Scientist: One arginine stands out in this site on the Agrobacterium heme-binding protein, because our 90-residue minibinder places a like charge beside it.

The target is: MRLFLAGGAMILSATGVAAAETKQFLTLADATTMAEACLKHQSKAKYKPINVVIVDDGGNIVLTNRQDGACKACGDIAESKARTAALFDDATRSFELKAYGKNKDGEAAEMPGIALVPGLIAFPGGVPIHSGGTVIGGIGVSGASGDEDEQCAIAAIGAFQASQH

The starting binder is: RRLRAASADGEYALFGPDVLADFTPEELRGVVEHYLTVPEPYGGLSDDEKAEVFARALGVDVEDFKELVEEIRAAESTAEKDAIAREFLD

This is the structural model for those sequences.
């Protein structure tokens, strides 16, 4: 459309057009960078073999990498962690606190039933992926301890953010 | 290497001092920028609790992490943020 923004031409009616929200999406190249960073971290830290899953903002798998010897359920668990993180825009550790409270500090669970939501993972290892302050996906890691899984996810996030310029 | 169960005082360097040595300045800046962009409250966590989660994942003291966060928040360019992260890794 050629606009000569004079008078009525500058006034594009808001009634006829709704501007679509611009949203970045997670590319396979981004997911590859993240998975490699997590697997490099695991190799140096020498914790148990893991499965890394990266999903987009709709919870669709972009990449899954399974190390040899990762537990049989770890692919499904890592995917659920990634989806939980992406769809709720929150680390899966947060749902552990909601479901079970804080053991050290004795705080009661705020929402114990949340651990029963199908497909939700209520323990560490899932982290949302942000670009420009907006969630664009999630990363989930399973196979080691929850804390080790989360460390791997955080290393992946660091590598992703480093690549964004 | 210290494990969570091996913490003497409930203070736990999950991944030990060697974890941070694997980070480039850009990767550490990336973690801090992620910390700054995730929603508040972070799953019902206070600001202090959120900082503790990230500090534990990096194997650093939480007050050092908070200081790093504030320095990076105040920086005006990516190059300044990377320089801050580099000094922290020193």
């Amino acid at each position: 459309m050629r606009l000569f923004l004079a008078g009525g031409a500058m006034i594009l009616s808001a009634t006829g057009v709704a501007a679509a929200e611009t949203k970045q999406f997670l590319t396979l190249a981004d997911a590859t960078t993240m998975a490699e960073a997590c697997l490099k971290h695991q190799s140096k830290a020498k914790y148990k073999p893991i499965n890394v899953v990266i999903v987009d903002d709709g919870g669709n798998i972009v990449l899954t990498n399974r190390q040899d010897g990762a537990c049989k359920a770890c692919g499904d668990i890592a995917e659920s962690k990634a989806r939980t993180a992406a769809l709720f825009d929150d680390a899966t550790r947060s749902f552990e606190l909601k479901a079970y409270g804080k053991n050290k500090d004795g705080e009661a669970a705020e929402m114990p039933g949340i651990a029963l939501v199908p497909g939700l993972i209520a323990f560490p290892g899932g982290v949302p992926i942000h670009s420009g302050g907006t969630v664009i996906g999630g990363i989930g890691v399973s196979g080691a301890s929850g804390d080790e899984d989360e460390q791997c996810a955080i290393a992946a996030i660091g590598a992703f953010q480093a690549s964004q310029h | 290497r210290r494990l969570r169960a091996a913490s003497a005082d409930g203070e736990y360097a999950l991944f030990g001092p060697d974890v941070l040595a694997d980070f480039t300045p850009e990767e550490l800046r990336g973690v801090v920028e992620h910390y700054l962009t995730v929603p508040e409250p972070y799953g019902g966590l206070s600001d202090d609790e959120k900082a503790e989660v990230f500090a534990r994942a990096l194997g650093v003291d939480v007050e050092d992490f908070k200081e790093l966060v504030e320095e990076i928040r105040a920086a005006e360019s990516t190059a300044e943020k990377d320089a801050i992260a580099r000094e922290f890794l020193d």

Colleague: Every structure and binding outcome here is predicted, not measured. Each variant is compared with the baseline, the best design so far.

Scientist: Binder His34, in helix 1, rests against target Pro128 and Ile157. Gain, loss or no change from His34→Phe?

Colleague: A large predicted gain, making this the baseline. Phe34 keeps target Ile157 and trades Pro128 for Val127 and His130. A nonpolar ring probably suits this largely hydrophobic patch better. Elsewhere, binder Asp22 gains a backbone hydrogen bond to target Lys40, while binder Thr37 loses its hydrogen bonds to His130.

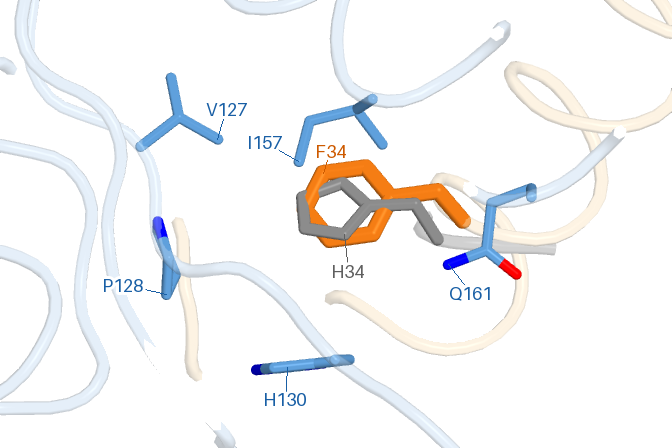
His34→Phe, with the old side chain gray, the new one orange, and target Val127, Pro128, His130 and Ile157 blue. The close-ups each come from a single predicted structure, whose polar contacts are dashed; some don't hold up in repeat predictions, and the text doesn't count them.

Scientist: That loop residue, Asp22, also touches target His41 and forms a salt bridge with Lys44. Give me a call on Asp22→Pro: keep, cut, or indifferent?

Colleague: Cut; predicted binding worsens sharply. Proline still touches His41 and Lys44, but the salt bridge and the bond to Lys40 disappear. Its lack of both a charge and a backbone NH may explain the loss.

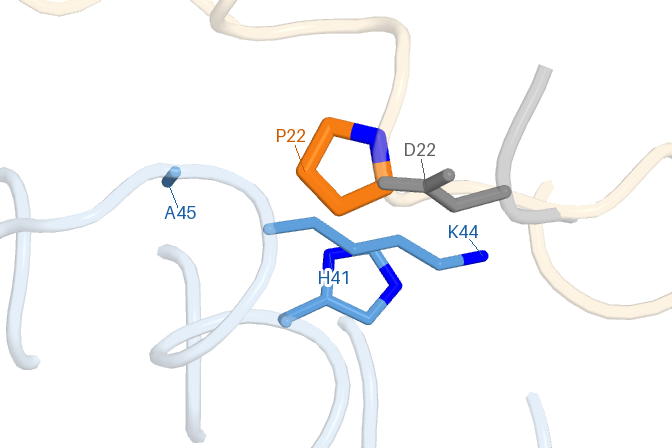
Asp22→Pro beside target His41, Lys44 and Ala45.

Scientist: Binder Leu45, in a loop, leans on target Leu97. Is Leu45→Val a poorer binder than the baseline?

Colleague: Yes, far poorer in the prediction. Valine still reaches Leu97, but binder Tyr42 loses target Arg93, and binder Asp22 and Phe23 lose target His41. The shorter, beta-branched side chain may change how the binder sits.

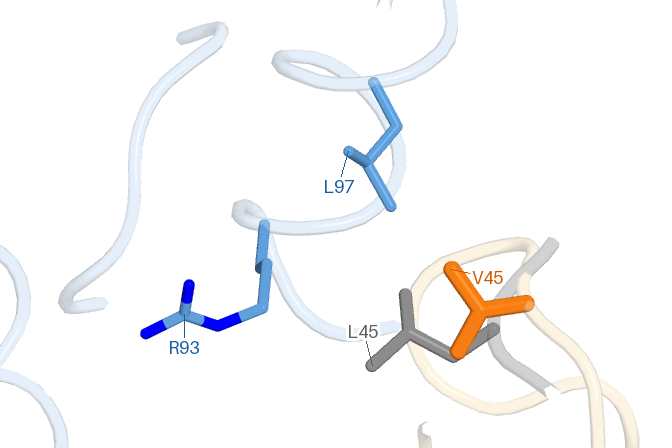
Leu45→Val beside target Arg93 and Leu97.

Scientist: In the same loop, Pro41 contacts target Pro128 and His130. Can I order Pro41→Ala without worrying about losing binding?

Colleague: Yes, binding is expected to hold steady, though the baseline keeps proline. Ala41 retains Pro128 and forms a backbone-to-backbone hydrogen bond with target Ala91. That bond may offset losing the His130 contact and proline's rigidity.

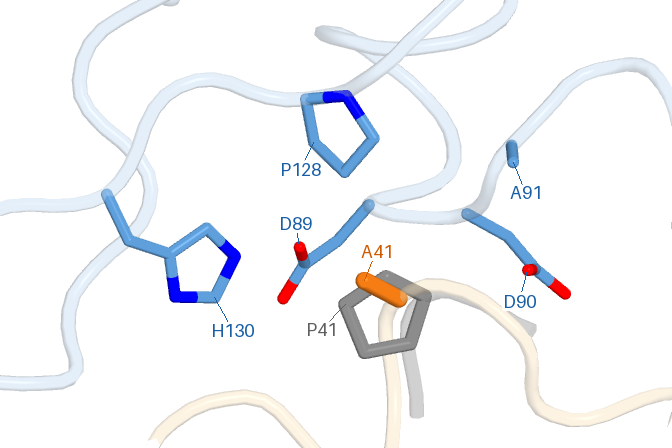
Pro41→Ala beside target Ala91, Pro128 and His130.

Scientist: Binder Leu89, in helix 4, has no lasting target contact. Compared with the baseline, does Leu89→Lys improve binding?

Colleague: No, predicted binding is on a par, so leucine stays. Lysine makes no lasting contact either, which probably explains the indifference.

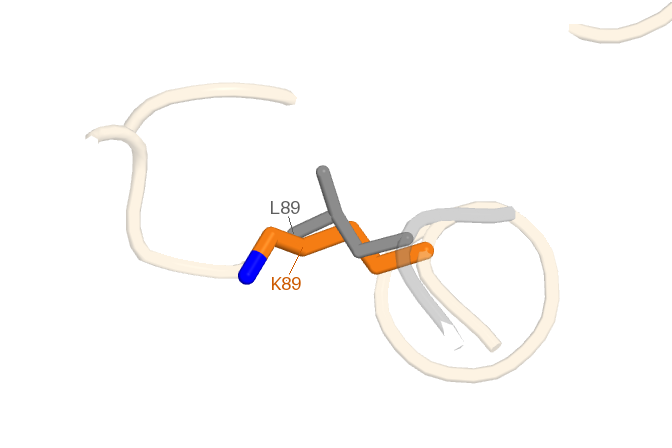
Leu89→Lys, with no target residue close enough to draw.

Scientist: Binder Lys50, in helix 2, also lacks a steady partner on the target. Gain, loss or no change from Lys50→Arg?

Colleague: A predicted gain, and Arg50 joins the baseline. It finds no steady partner either. Binder Glu33 gains a hydrogen bond to target His165, while contacts with target Asp90, Ser94 and Gly158 drop away. These changes don't clearly explain the improvement.

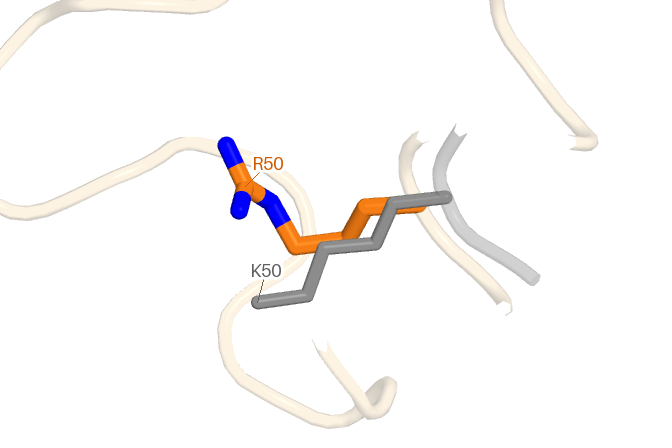
Lys50→Arg, with no target residue in range.

Scientist: Binder Glu27, in helix 1, forms a salt bridge with target Lys40 and touches Ala159. Keep, cut, or indifferent on Glu27→Lys?

Colleague: Cut; predicted binding is far worse, and no reliable bound arrangement emerges. Reversing the charge probably turns attraction to Lys40 into repulsion.

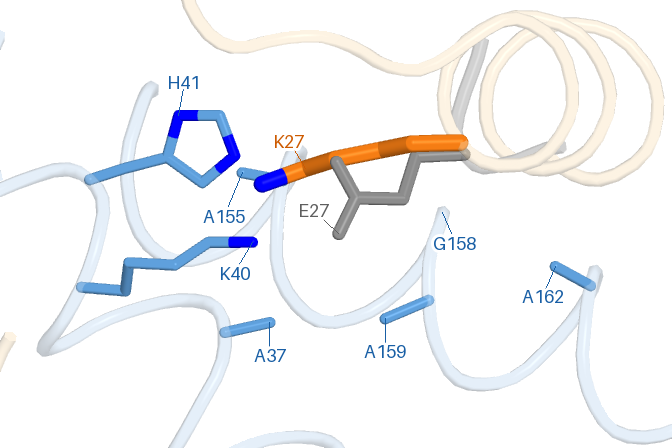
Glu27→Lys laid onto the baseline pose, near target Lys40, His41 and Ala159.

Scientist: Binder Ala13, in a loop, has no steady contact. Phe34 meets target Val127, His130 and Ile157, while Ala57, in helix 2, touches target Ile154 and Gln151, with a backbone hydrogen bond to the latter. Is Ala13→Asn/Phe34→Met/Ala57→Val a poorer binder than the baseline?

Colleague: Yes, it is modelled as far poorer. Asn13 grazes target Ala45 and Glu148, and Val57 keeps alanine's contacts. Met34 touches Ile154 and Ile157 but leaves Val127 and His130. Losing the ring is a plausible cause, though no mutation is isolated here.

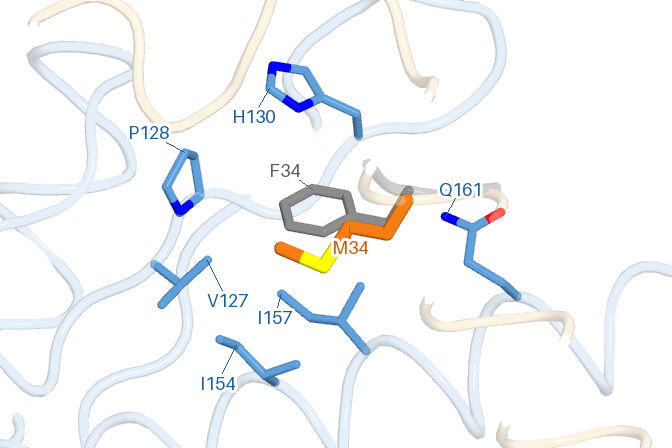
Phe34→Met among target Val127, His130, Ile154 and Ile157.

Scientist: Binder Phe15, in a loop, lies against target His41, Gln42, Ala45, Gln151 and Cys152. Can I order Phe15→Ala without losing binding?

Colleague: Yes, predicted binding holds, and the baseline is unchanged. Alanine keeps none of those contacts, so the ring's packing may contribute less than its extent suggests.

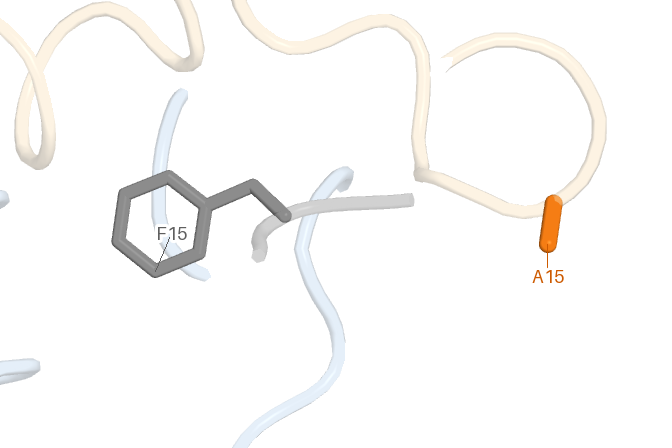
Phe15→Ala, with the old binder laid onto the new pose and no target residue in range.

Scientist: Binder Glu49, in helix 2, forms a salt bridge with target Lys102. Does Glu49→Asp improve on the baseline?

Colleague: No, computed binding is comparable, so glutamate stays. Aspartate preserves the bridge, suggesting that either acid can reach, although binder Leu45 slips off target Leu97.

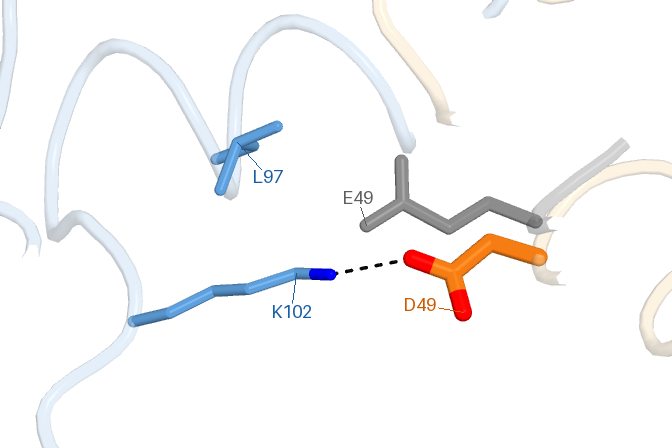
Glu49→Asp beside target Leu97 and Lys102.

Scientist: Binder loop residue Gly16 brushes target Tyr47, Glu33 in helix 1 hydrogen-bonds to target His165, and Glu49 has that bridge. Gain, loss or no change from Gly16→Gln/Glu33→Phe/Glu49→Met?

Colleague: A large predicted loss, with the binder shifting position. Gln16 and Met49 make no steady contact, and Phe33 rests on target Gln161. Losing the Lys102 bridge may matter, but the blame cannot be divided among the mutations.

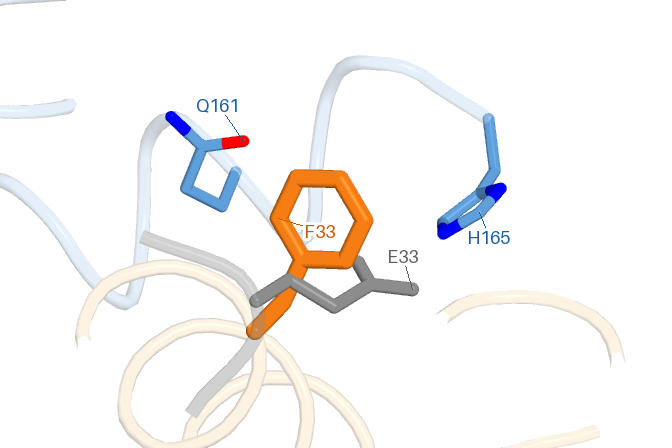
Glu33→Phe beside target Gln161 and His165.

Scientist: Binder Thr37, in helix 1, hydrogen-bonds to target His130. Loop residue Tyr42 nestles among target Ala91, Arg93, Val127 and Glu150, hydrogen-bonding to the last. Phe54, in helix 2, touches target Ile154. Keep, cut, or indifferent on Thr37→His/Tyr42→Asn/Phe54→Trp?

Colleague: Cut; predicted binding falls steeply, and the binder cannot be placed with confidence. Asparagine probably cannot fill tyrosine's space, but the bulkier histidine or tryptophan could also be responsible.

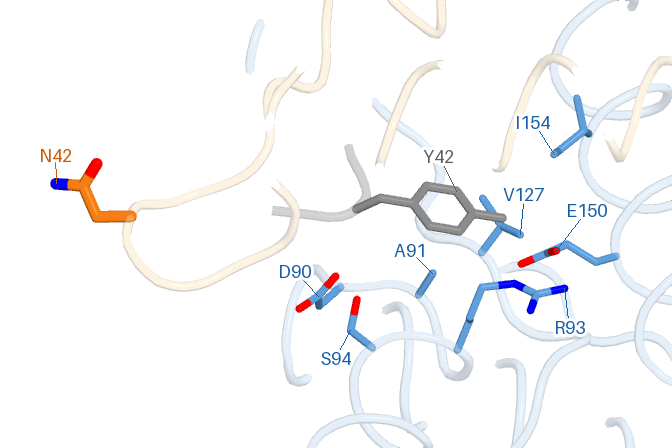
Tyr42→Asn laid onto the baseline pose, among target Ala91, Arg93, Val127 and Glu150.

Scientist: Binder Gly43, in that loop, makes a backbone hydrogen bond to target Asp90. Is Gly43→Lys a poorer binder than the baseline?

Colleague: Yes, it is predicted to be poorer. Yet lysine keeps that bond and adds hydrogen bonds to target Asp89 and Ser94, so the contacts don't explain it. Perhaps the loop prefers glycine's backbone freedom.

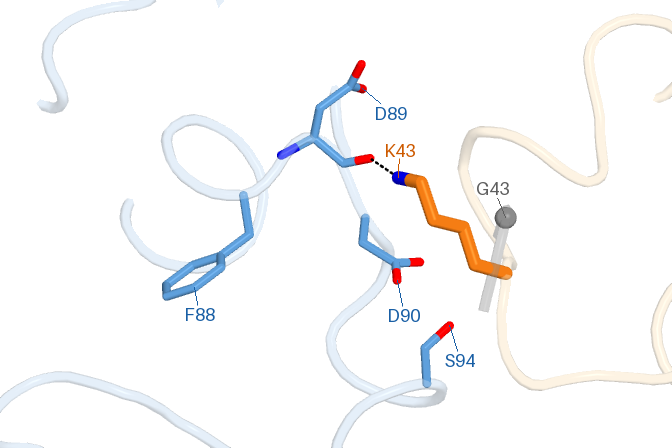
Gly43→Lys beside target Asp89, Asp90 and Ser94.

Scientist: Binder Leu14, in a loop, has a backbone hydrogen bond to target Tyr47. Can I order Leu14→Ile without losing binding?

Colleague: Yes, binding is expected to stay level, though the mutation isn't carried forward. Isoleucine has no steady target contact, suggesting that the Tyr47 bond is dispensable.

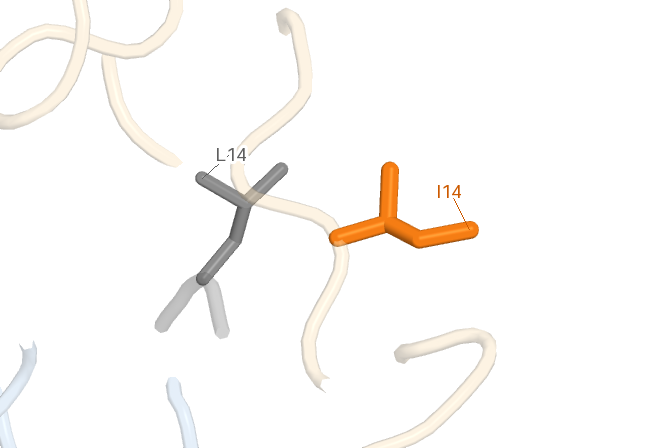
Leu14→Ile, with the old binder laid onto the new pose and no target residue in range.

Scientist: Back to binder Phe15, with its contacts around target His41 and Gln151. Does Phe15→Ser improve on the baseline?

Colleague: No, predicted binding is on a par, and phenylalanine stays. Serine loses those contacts just as alanine does, again suggesting that the ring adds little.

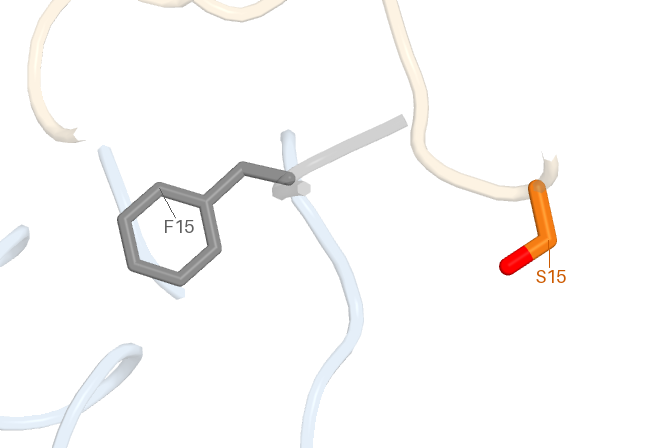
Phe15→Ser, with the old binder laid onto the new pose and no target residue in range.

Scientist: In the binder's loops, Val38 skims target Gly133, Pro41 now only brushes target His130, and Ser77 has no steady contact. Gain, loss or no change from Val38→Tyr/Pro41→Ala/Ser77→Thr?

Colleague: A predicted gain, and all three are kept. Tyr38 lies against His130 and Gly133, Ala41 again touches target Pro128 and bonds to Ala91, and Thr77 has no steady partner. Binder Gly44 gains a backbone hydrogen bond to target Ser94, while binder Phe34 leaves His130. Since Pro41→Ala alone is neutral on an earlier baseline, tyrosine's broader packing is a plausible contributor, but it is never isolated.

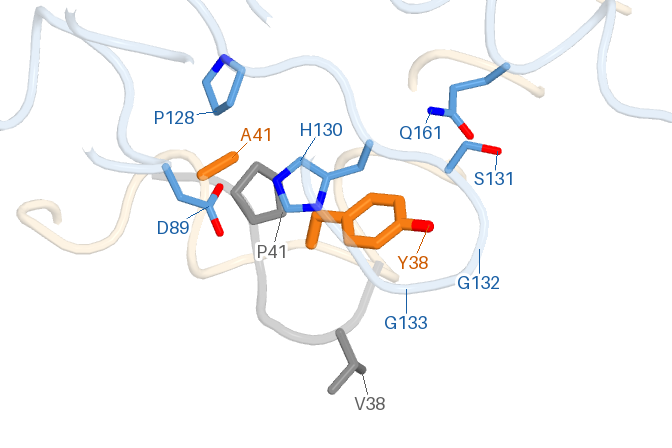
Val38→Tyr/Pro41→Ala beside target Pro128, His130 and Gly133.

Scientist: Which design comes out best?

Colleague: His34→Phe/Val38→Tyr/Pro41→Ala/Lys50→Arg/Ser77→Thr, which has a confidently modelled interface and is predicted to bind far better than the start.

Its sequence is: RRLRAASADGEYALFGPDVLADFTPEELRGVVEFYLTYPEAYGGLSDDERAEVFARALGVDVEDFKELVEEIRAAETTAEKDAIAREFLD

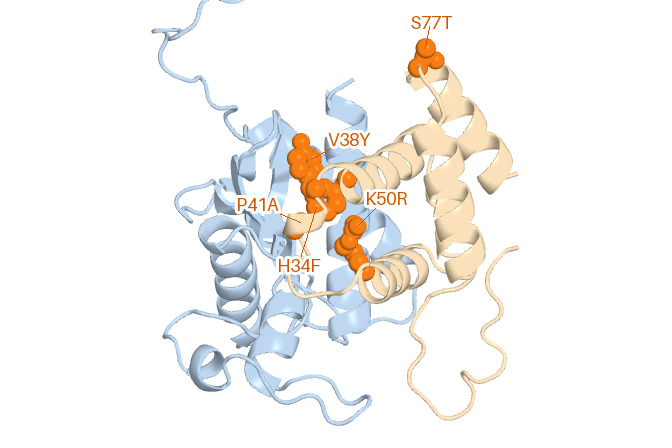
The final complex, with the target pale blue, the binder pale orange and side chains that differ from the start as orange spheres.

Scientist: What does this target want from a binder?

Colleague: The predictions favor a nonpolar aromatic ring at binder position 34, against target Val127 and Ile157, and leucine at 45, against target Leu97. They favor acids facing the target's lysines: Asp22 for Lys40, Glu27 for Lys40, and either acid at 49 for Lys102.

In the binder's central loop they favor Gly43 and, on evidence from combined mutations only, Tyr38 with Ala41 near target His130 and Pro128, and Tyr42 reaching target Glu150. Binder Arg50 helps for unclear reasons, while positions 14, 15 and 89 tolerate the substitutions tried.

They argue against proline at 22, lysine at 27 or 43, and valine at 45, and suggest caution with combinations that remove Phe34, Tyr42 or the acid at 49.